Side-chain swaps in a nanobody against a Dabb family protein

The target, a Dabb family protein from Coprobacillaceae: MIKHMVMWNLQEGKTVEDAKMVKSKLEGLKNEIDFLKEIHVYLNYLTSSDRQIVLECLFETEDDLKAYQVHPKHVAVSNFVKSVTNDRVCIDYQM

The starting nanobody, numbered straight along its chain rather than by an antibody scheme: QVQLQESGGGLVQAGGSLRLSCAASGNTSNIGLMGWYRQAPGKEREFVAGIVKGGKTLYADSVKGRFTISRDNAKNTVYLQMNSLKPEDTAVYYCAVLEEDPGDGYDFRAYWGQGTQVTVSS

Structure prediction before any mutation:
């Protein structure tokens, strides 16, 4: 099992409604990508946090993670995410 | 460091078939995905089909059931069999390789072929 975790900030001038759209679009991929085992997005507005948006995904294999990254439905969502976020960090690890 | 050699484009009547091929050479040890994108005049380049290192295949909804991607691992070559072609499939088709192991994992390193024209007449 592979855990894929990504965190972002919102771009300057973007709002909580943009972050909610990121959550909605990413979590909607659960219904479109059959090898995406789990996907969750959490929004955090605490001033002590270095990031406001966290994604966690679960895949059975590394090949499934790579297929997710290039999946046309994910690419469309990723383009939207890039348009409203910055400061992306990512860690992928085997469970 | 990856070089791509494409072939198989051309002019075909609607309902016809074409087969594209793309051979990768150079340092191919880190290829994570090989596939095809297309770009019609006035449109953005779009994903068509791809095959992941482990063999999983992906298709755009618009080509599912009509196109088949396959791979010969010994030759580092992918093939796109395009059946039941429609005028809407008219585009320049680009072979693409996505290299595994970019440092931060945000952007893949992509290598692109020169493109081959596919024209489907009505």
């Amino acid at each position: 099992m592979i855990k894929h975790m990504v965190m972002w900030n919102l771009q300057e001038g973007k709002t909580v409604e943009d972050a909610k759209m990121v959550k909605s679009k990413l979590e909607g991929l659960k219904n479109e990508i059959d090898f995406l085992k789990e996907i969750h997005v959490y929004l955090n507005y605490l001033t002590s946090s270095d990031r406001q948006i966290v994604l966690e995904c679960l895949f059975e294999t590394e090949d499934d993670l790579k297929a997710y990254q290039v999946h046309p439905k994910h690419v469309a969502v990723s383009n939207f995410v890039k348009s409203v976020t910055n400061d992306r960090v990512c860690i992928d690890y085997q469970m | 460091q990856v070089q791509l050699q494409e072939s198989g484009g051309g002019l075909v009547q609607a309902g016809g078939s074409l087969r594209l091929s793309c051979a990768a050479s150079g340092n191919t040890s880190n290829i994570g995905l090989m596939g095809w994108y297309r770009q019609a005049p006035g449109k953005e380049r779009e994903f068509v089909a791809g095959i992941v290192k482990g063999g999983k295949t992906l298709y755009a909804d618009s080509v599912k059931g009509r196109f088949t991607i396959s791979r010969d691992n010994a030759k580092n070559t992918v093939y796109l069999q395009m059946n039941s072609l429609k005028p809407e499939d008219t585009a320049v088709y680009y072979c693409a390789v996505l290299e595994e192991d970019p440092g931060d994992g945000y952007d893949f390193r992509a290598y692109w072929g020169q493109g081959t024209q596919v024209t489907v007449s009505s």

All structures and effects on binding described here were computed, and none was measured.

1. The first design combined L58→I in CDR2 with E100→M and Y106→T in CDR3. L58 had rested against the target's F35 and H71, Y106 lay along its K82 and R88, and E100 had no steady partner. Predicted binding was about the same, so the starting nanobody remained the working design. I58 met the target's H71 and P72, M100 reached V70, and T106 kept the tyrosine's partners while adding a backbone hydrogen bond to K82. These gains and rearrangements may have offset one another.

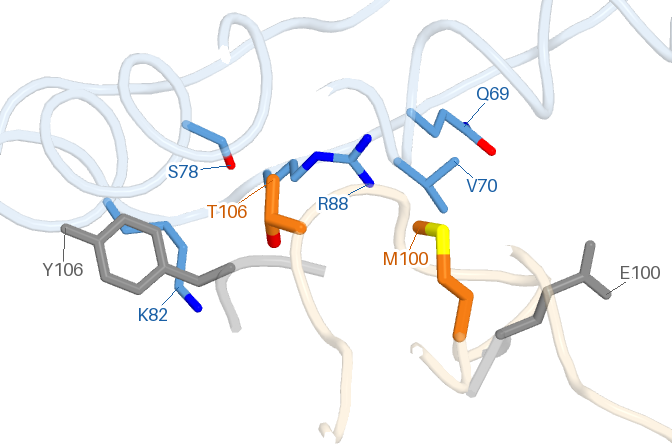
Y106→T and E100→M near the target's V70, K82 and R88, with the old binder laid onto the new pose, old side chains gray, new ones orange and target residues blue. Each close-up shows one of several predicted models, with close polar atoms joined by dashes; the discussion ignores those that don't recur across predictions.

2. Next came K53→R and L58→A in CDR2, with D107→N in CDR3. K53 had no lasting contact, L58 touched the target's F35 and H71, and D107 formed a salt bridge with its K82. The swaps were predicted to destabilize the complex and were dropped. No reliable pose emerged, so new contacts could not be read. Alanine may have been too short to cover H71, although the three effects could not be separated.

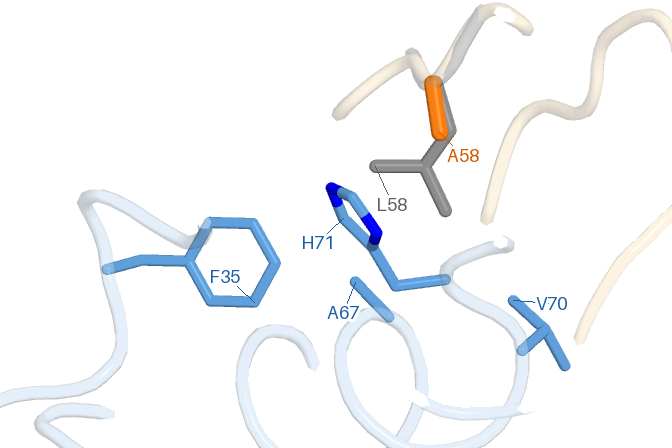
L58→A near the target's F35 and H71, with the variant laid onto the earlier design's pose.

3. L58→I and Y106→T returned, this time with G105→P in CDR3. G105 had only grazed the target's Q69, while L58 lay against F35 and H71, and Y106 against K82 and R88. This design came out ahead in the prediction and became the working design. I58 sat against the target's A67 and H71, P105 brushed Q69 and R88, and T106 hydrogen-bonded to K82 through both backbone and side chain. Proline restricts the backbone and may have steadied the loop for those bonds, but it was never tested alone.

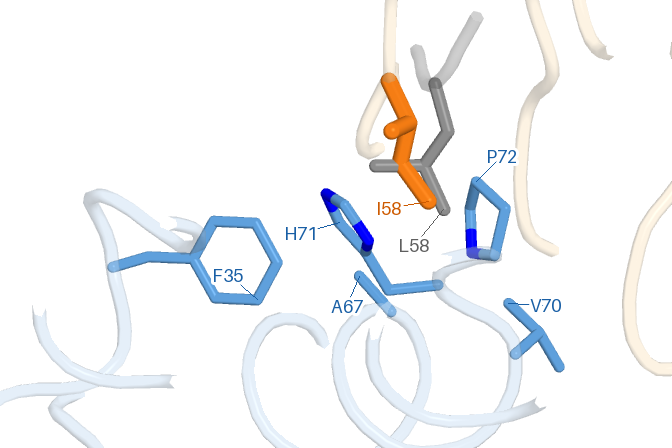
L58→I among the target's F35, A67, H71 and P72.

4. Three CDR3 swaps followed: L98→I, D104→Q and F108→P. In the working design, L98 skimmed the target's V70, D104 made a salt bridge with R88, and F108 spread over Q69, V70 and V75. Predicted binding was weaker, and none was kept. I98 settled against V70, but Q104 had no steady partner, P108 only grazed V75, and the binder's T106 lost its side-chain bond to K82. Giving up the broad phenyl ring was a plausible cost, alongside the lost salt bridge.

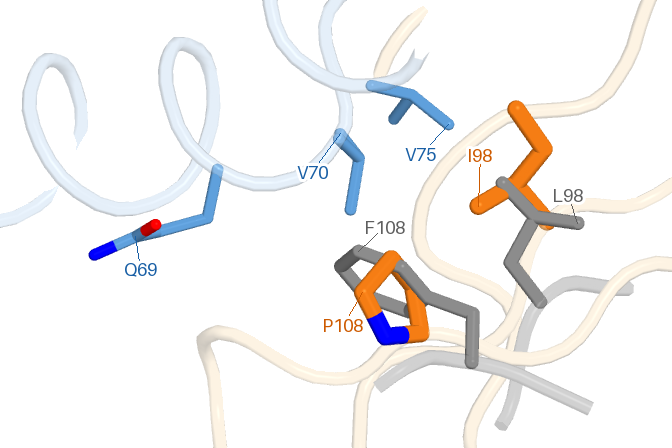
F108→P and L98→I beside the target's Q69, V70 and V75.

5. T106→R was made alone, replacing the threonine that hydrogen-bonded to the target's K82. The swap was expected to reduce affinity, so threonine stayed. R106 lay against the target's S78, K82 and R88, but the hydrogen bonds were gone and its positive charge sat close to those of K82 and R88. Repulsion probably outweighed the added packing, a reminder that touching more of a target need not help.

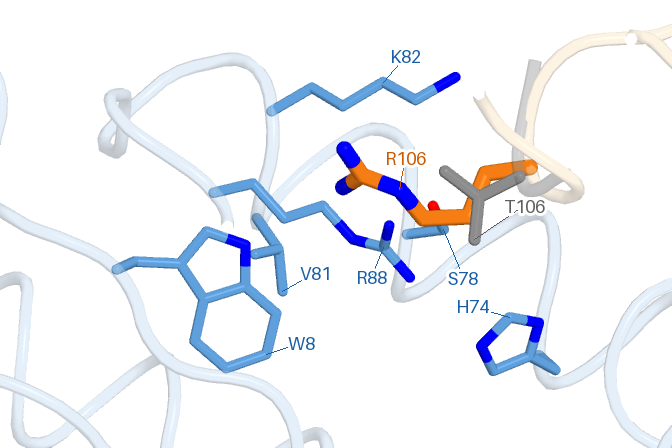
T106→R near the target's S78, K82 and R88.

6. G55→Q gave a side chain to a CDR2 position that had just brushed the target's D63. Predicted binding hardly changed, and the working design kept its glycine. Q55 found no steady partner and presumably faced solvent. The binder's D104 also lost its salt bridge to the target's R88 without evident cost, suggesting that this pairing contributed little.

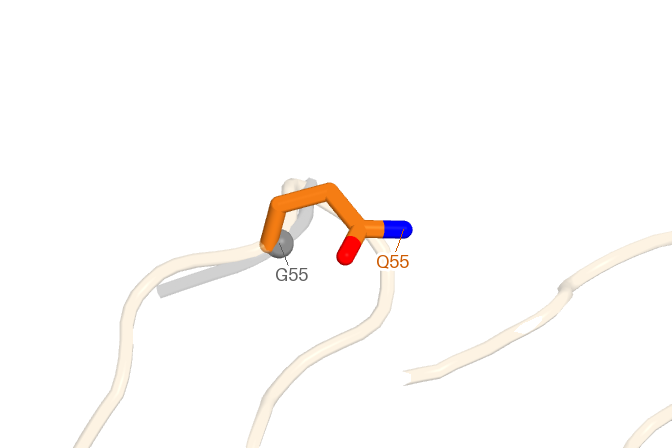
G55→Q, with no target residue close enough to be drawn.

7. This design joined G32→L and L33→W in CDR1 to P105→Q in CDR3. G32 had grazed the target's V70, L33 rested firmly on it, and P105 lightly touched Q69 and R88. It came out behind in the prediction and was set aside. L32 reached the target's K66 and V70, W33 stayed on V70, and Q105 skimmed R88, while the binder's T106 lost its side-chain bond to K82. The extra bulk around V70 may have shifted the fit, but no single swap could be blamed.

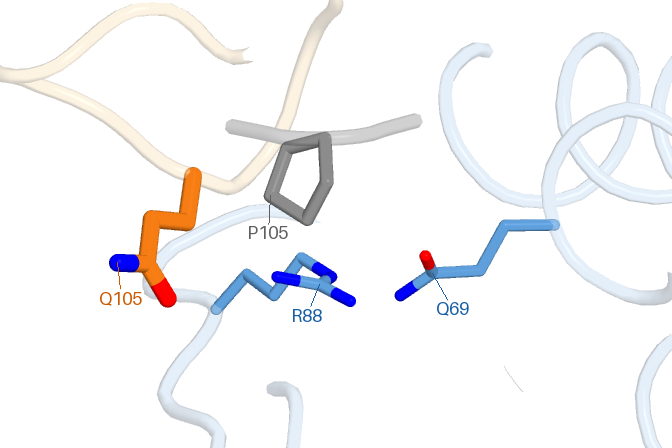
P105→Q near the target's Q69 and R88.

8. M34→R in CDR1, V52→A in CDR2 and E99→K in CDR3 were made together. Only V52 had a steady contact, with the target's A67. The combination was predicted to stabilize the complex, and all three swaps entered the working design. A52 still touched A67, R34 and K99 had no steady partners, and the binder's D104 lost its salt bridge to R88. The contacts did not explain the gain. A closer fit at A67 or the more positive overall charge might have contributed.

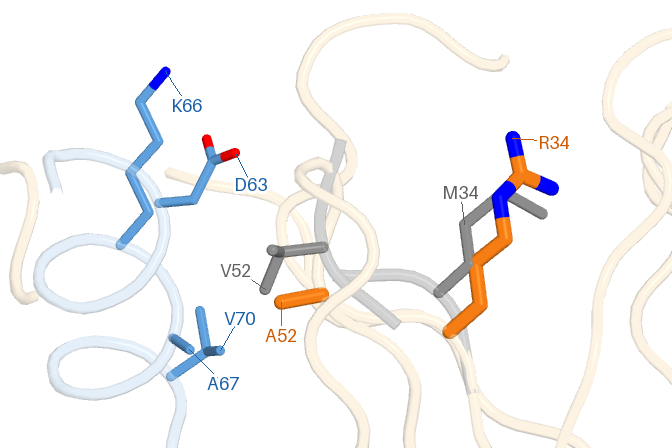
V52→A and M34→R, shown with the target's D63, K66, A67 and V70.

9. L33→H in CDR1 was paired with K53→D in CDR2. L33 had lain against the target's V70, and K53 sat near the like-charged K66. Predicted binding was much weaker, and both swaps were discarded. The model gave no dependable pose. Although aspartate should have removed the repulsion from K66, polar histidine may have been a poor replacement for leucine against the hydrophobic V70.

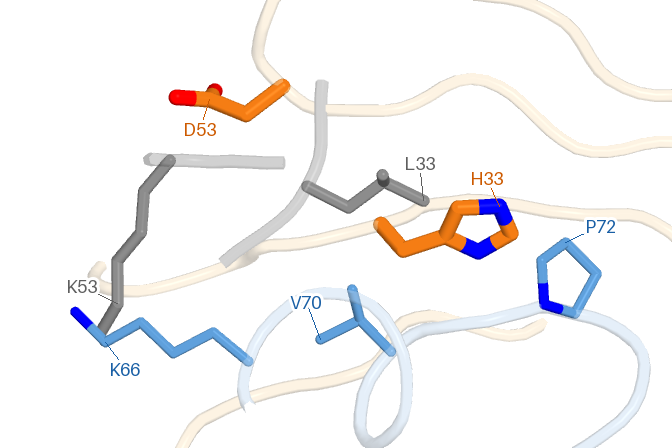
L33→H and K53→D, shown with the target's K66, V70 and P72.

10. Two CDR3 swaps, L98→I and D107→N, were revisited as a pair. L98 had lightly touched the target's V70, and D107 held the salt bridge to K82. The design came out level in the prediction and was not adopted. I98 had no steady contact and N107 only brushed K82, while the binder's E100 moved against V70 and T106 against K82 and R88. The salt bridge therefore seemed dispensable, perhaps because exposed charges are already well solvated or because the new packing compensated.

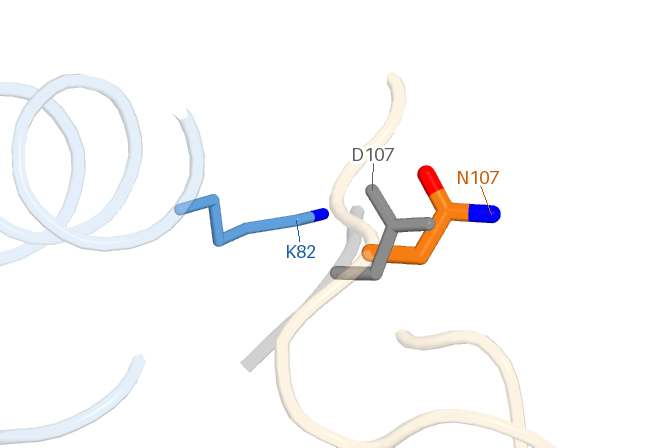
D107→N beside the target's K82.

11. G54→P, K56→Y and I58→A all fell in CDR2. G54 had skimmed the target's D63, K56 lay against F35 and A67 while forming a salt bridge with D64, and I58 touched H71. These swaps were expected to reduce affinity sharply and were left behind. No trustworthy pose was found. Tyrosine could not supply the charge that paired with D64, proline may have strained the turn, and alanine at 58 again took away hydrophobic bulk, so several causes were plausible.

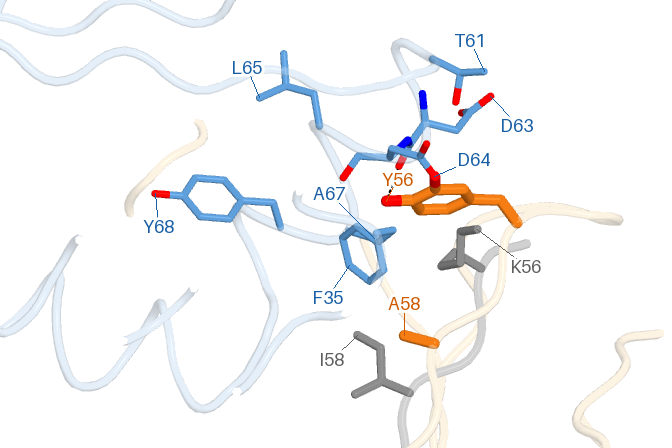
K56→Y and I58→A near the target's F35, D64 and A67.

12. L33→G in CDR1 accompanied F108→Y in CDR3. Both old residues had touched the target's V70, and F108 also covered Q69 and V75. The pair came out far behind in the prediction, leaving the working design unchanged. G33 scarcely reached V70. Y108 kept Q69 and V70 and hydrogen-bonded to Q69, but lost V75. The binder's D104 and T106 gained polar contacts with R88, though T106 lost its side-chain bond to K82. The new polar contacts apparently could not replace the hydrophobic cover on the two valines.

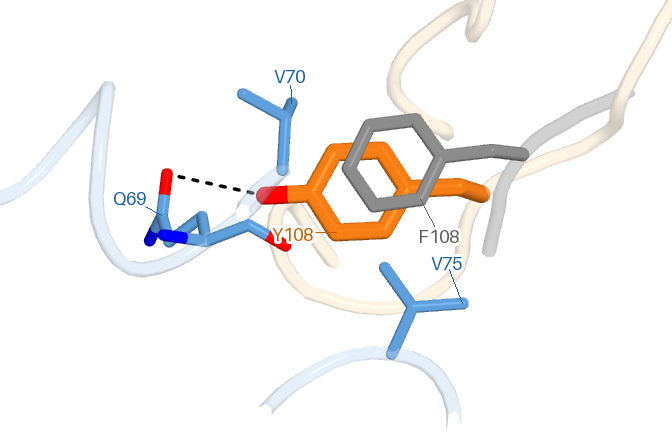
F108→Y beside the target's Q69, V70 and V75.

13. Three consecutive CDR3 residues changed: T106→W, D107→E and F108→K. T106 and D107 had engaged the target's K82, and F108 covered Q69, V70 and V75. The design was predicted to destabilize the complex greatly and went no further. Its pose was too uncertain to interpret. Lysine would have brought a charge to the valine patch, and tryptophan may have been too large for the space beside K82.

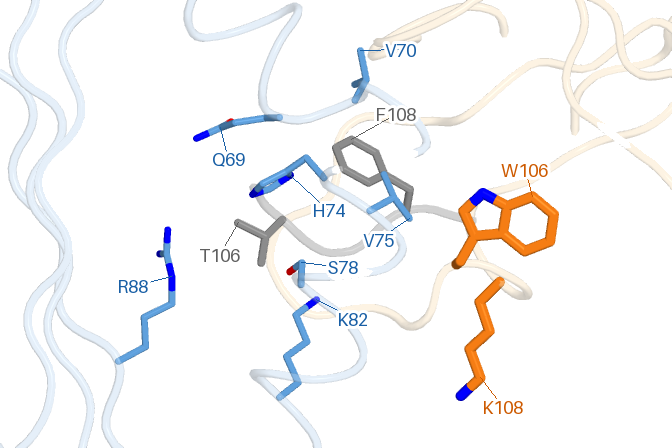
T106→W and F108→K near the target's V70, V75, K82 and R88, with the variant laid onto the earlier design's pose.

14. P105→S, T106→S and R109→T were also confined to CDR3. P105 had grazed the target's Q69 and R88, T106 hydrogen-bonded to K82, and R109 had no lasting partner. Expected affinity stayed about the same, and the swaps were not carried forward. S105 hydrogen-bonded to Q69 and S106 kept the backbone bond to K82, while the binder's F108 lost V75. Small polar residues thus seemed acceptable here, and proline was evidently not essential.

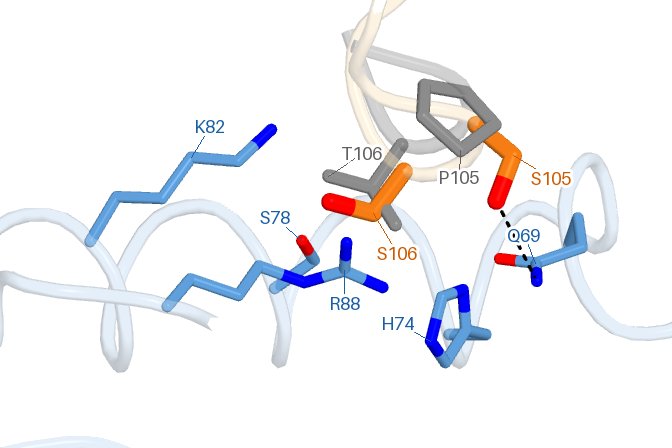
T106→S and P105→S near the target's Q69, K82 and R88.

15. E100→M was now tested alone, at a CDR3 position with no steady target contact. It was expected to enhance affinity and joined the working design. M100 lay against the target's V70, as in design 1, while the binder's F108 left V70 and T106 lost its side-chain bond to K82 but gained contact with R88. A flexible, nonpolar side chain probably suited the valine better than a charged one. The unchanged prediction in design 1 suggested that the benefit depended on the accompanying residues.

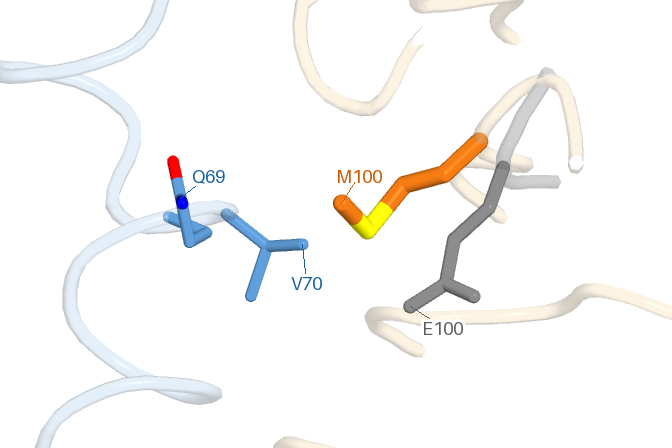
E100→M beside the target's Q69 and V70.

16. G103→L and A110→Q altered two CDR3 residues that had no lasting contact with the target. Predicted binding was stronger, and both were kept. Neither new side chain found a steady partner, although the binder's L33 gained the target's P72 and F108 lost Q69. Direct contacts did not account for the result, and a change in loop shape was one possibility.

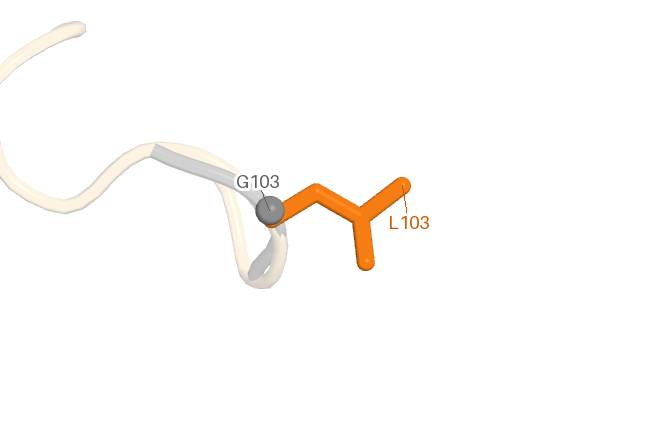
G103→L, with no target residue close enough to be drawn.

Design 16 was the best overall, with a confidently modelled interface and much stronger predicted binding than the start. It carried M34→R, V52→A, L58→I, E99→K, E100→M, G103→L, G105→P, Y106→T and A110→Q.

Its sequence: QVQLQESGGGLVQAGGSLRLSCAASGNTSNIGLRGWYRQAPGKEREFVAGIAKGGKTIYADSVKGRFTISRDNAKNTVYLQMNSLKPEDTAVYYCAVLKMDPLDPTDFRQYWGQGTQVTVSS

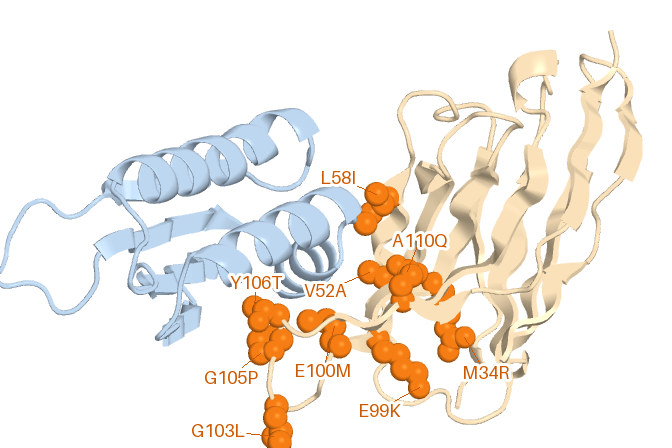
The whole final complex, with the target pale blue, the binder pale orange and side chains that differ from the start as orange spheres.

The predictions favored, above all, nonpolar cover for the target's stretch from A67 to V75. The binder's L33, L98 and M100 gathered around the helical V70, L33 and framework F47 met P72, and F108 covered V75. In CDR2, a small A52 sufficed against A67, and the larger I58 lay against H71. At the edges, the binder's K56 offered a hydrocarbon stem to F35 and A67 and a positive tip to D64, while a small, neutral residue at 106, threonine or serine, allowed a backbone hydrogen bond to K82.

The predictions disfavored a positive charge at binder position 106, next to the target's K82 and R88. Every design that replaced L33 or F108, or shortened position 58 to alanine, also came out behind, though always with other swaps present. The salt bridges from the binder's D104 and D107 appeared expendable, so the modelled results favored preserving the hydrophobic fit over adding polar contacts around it.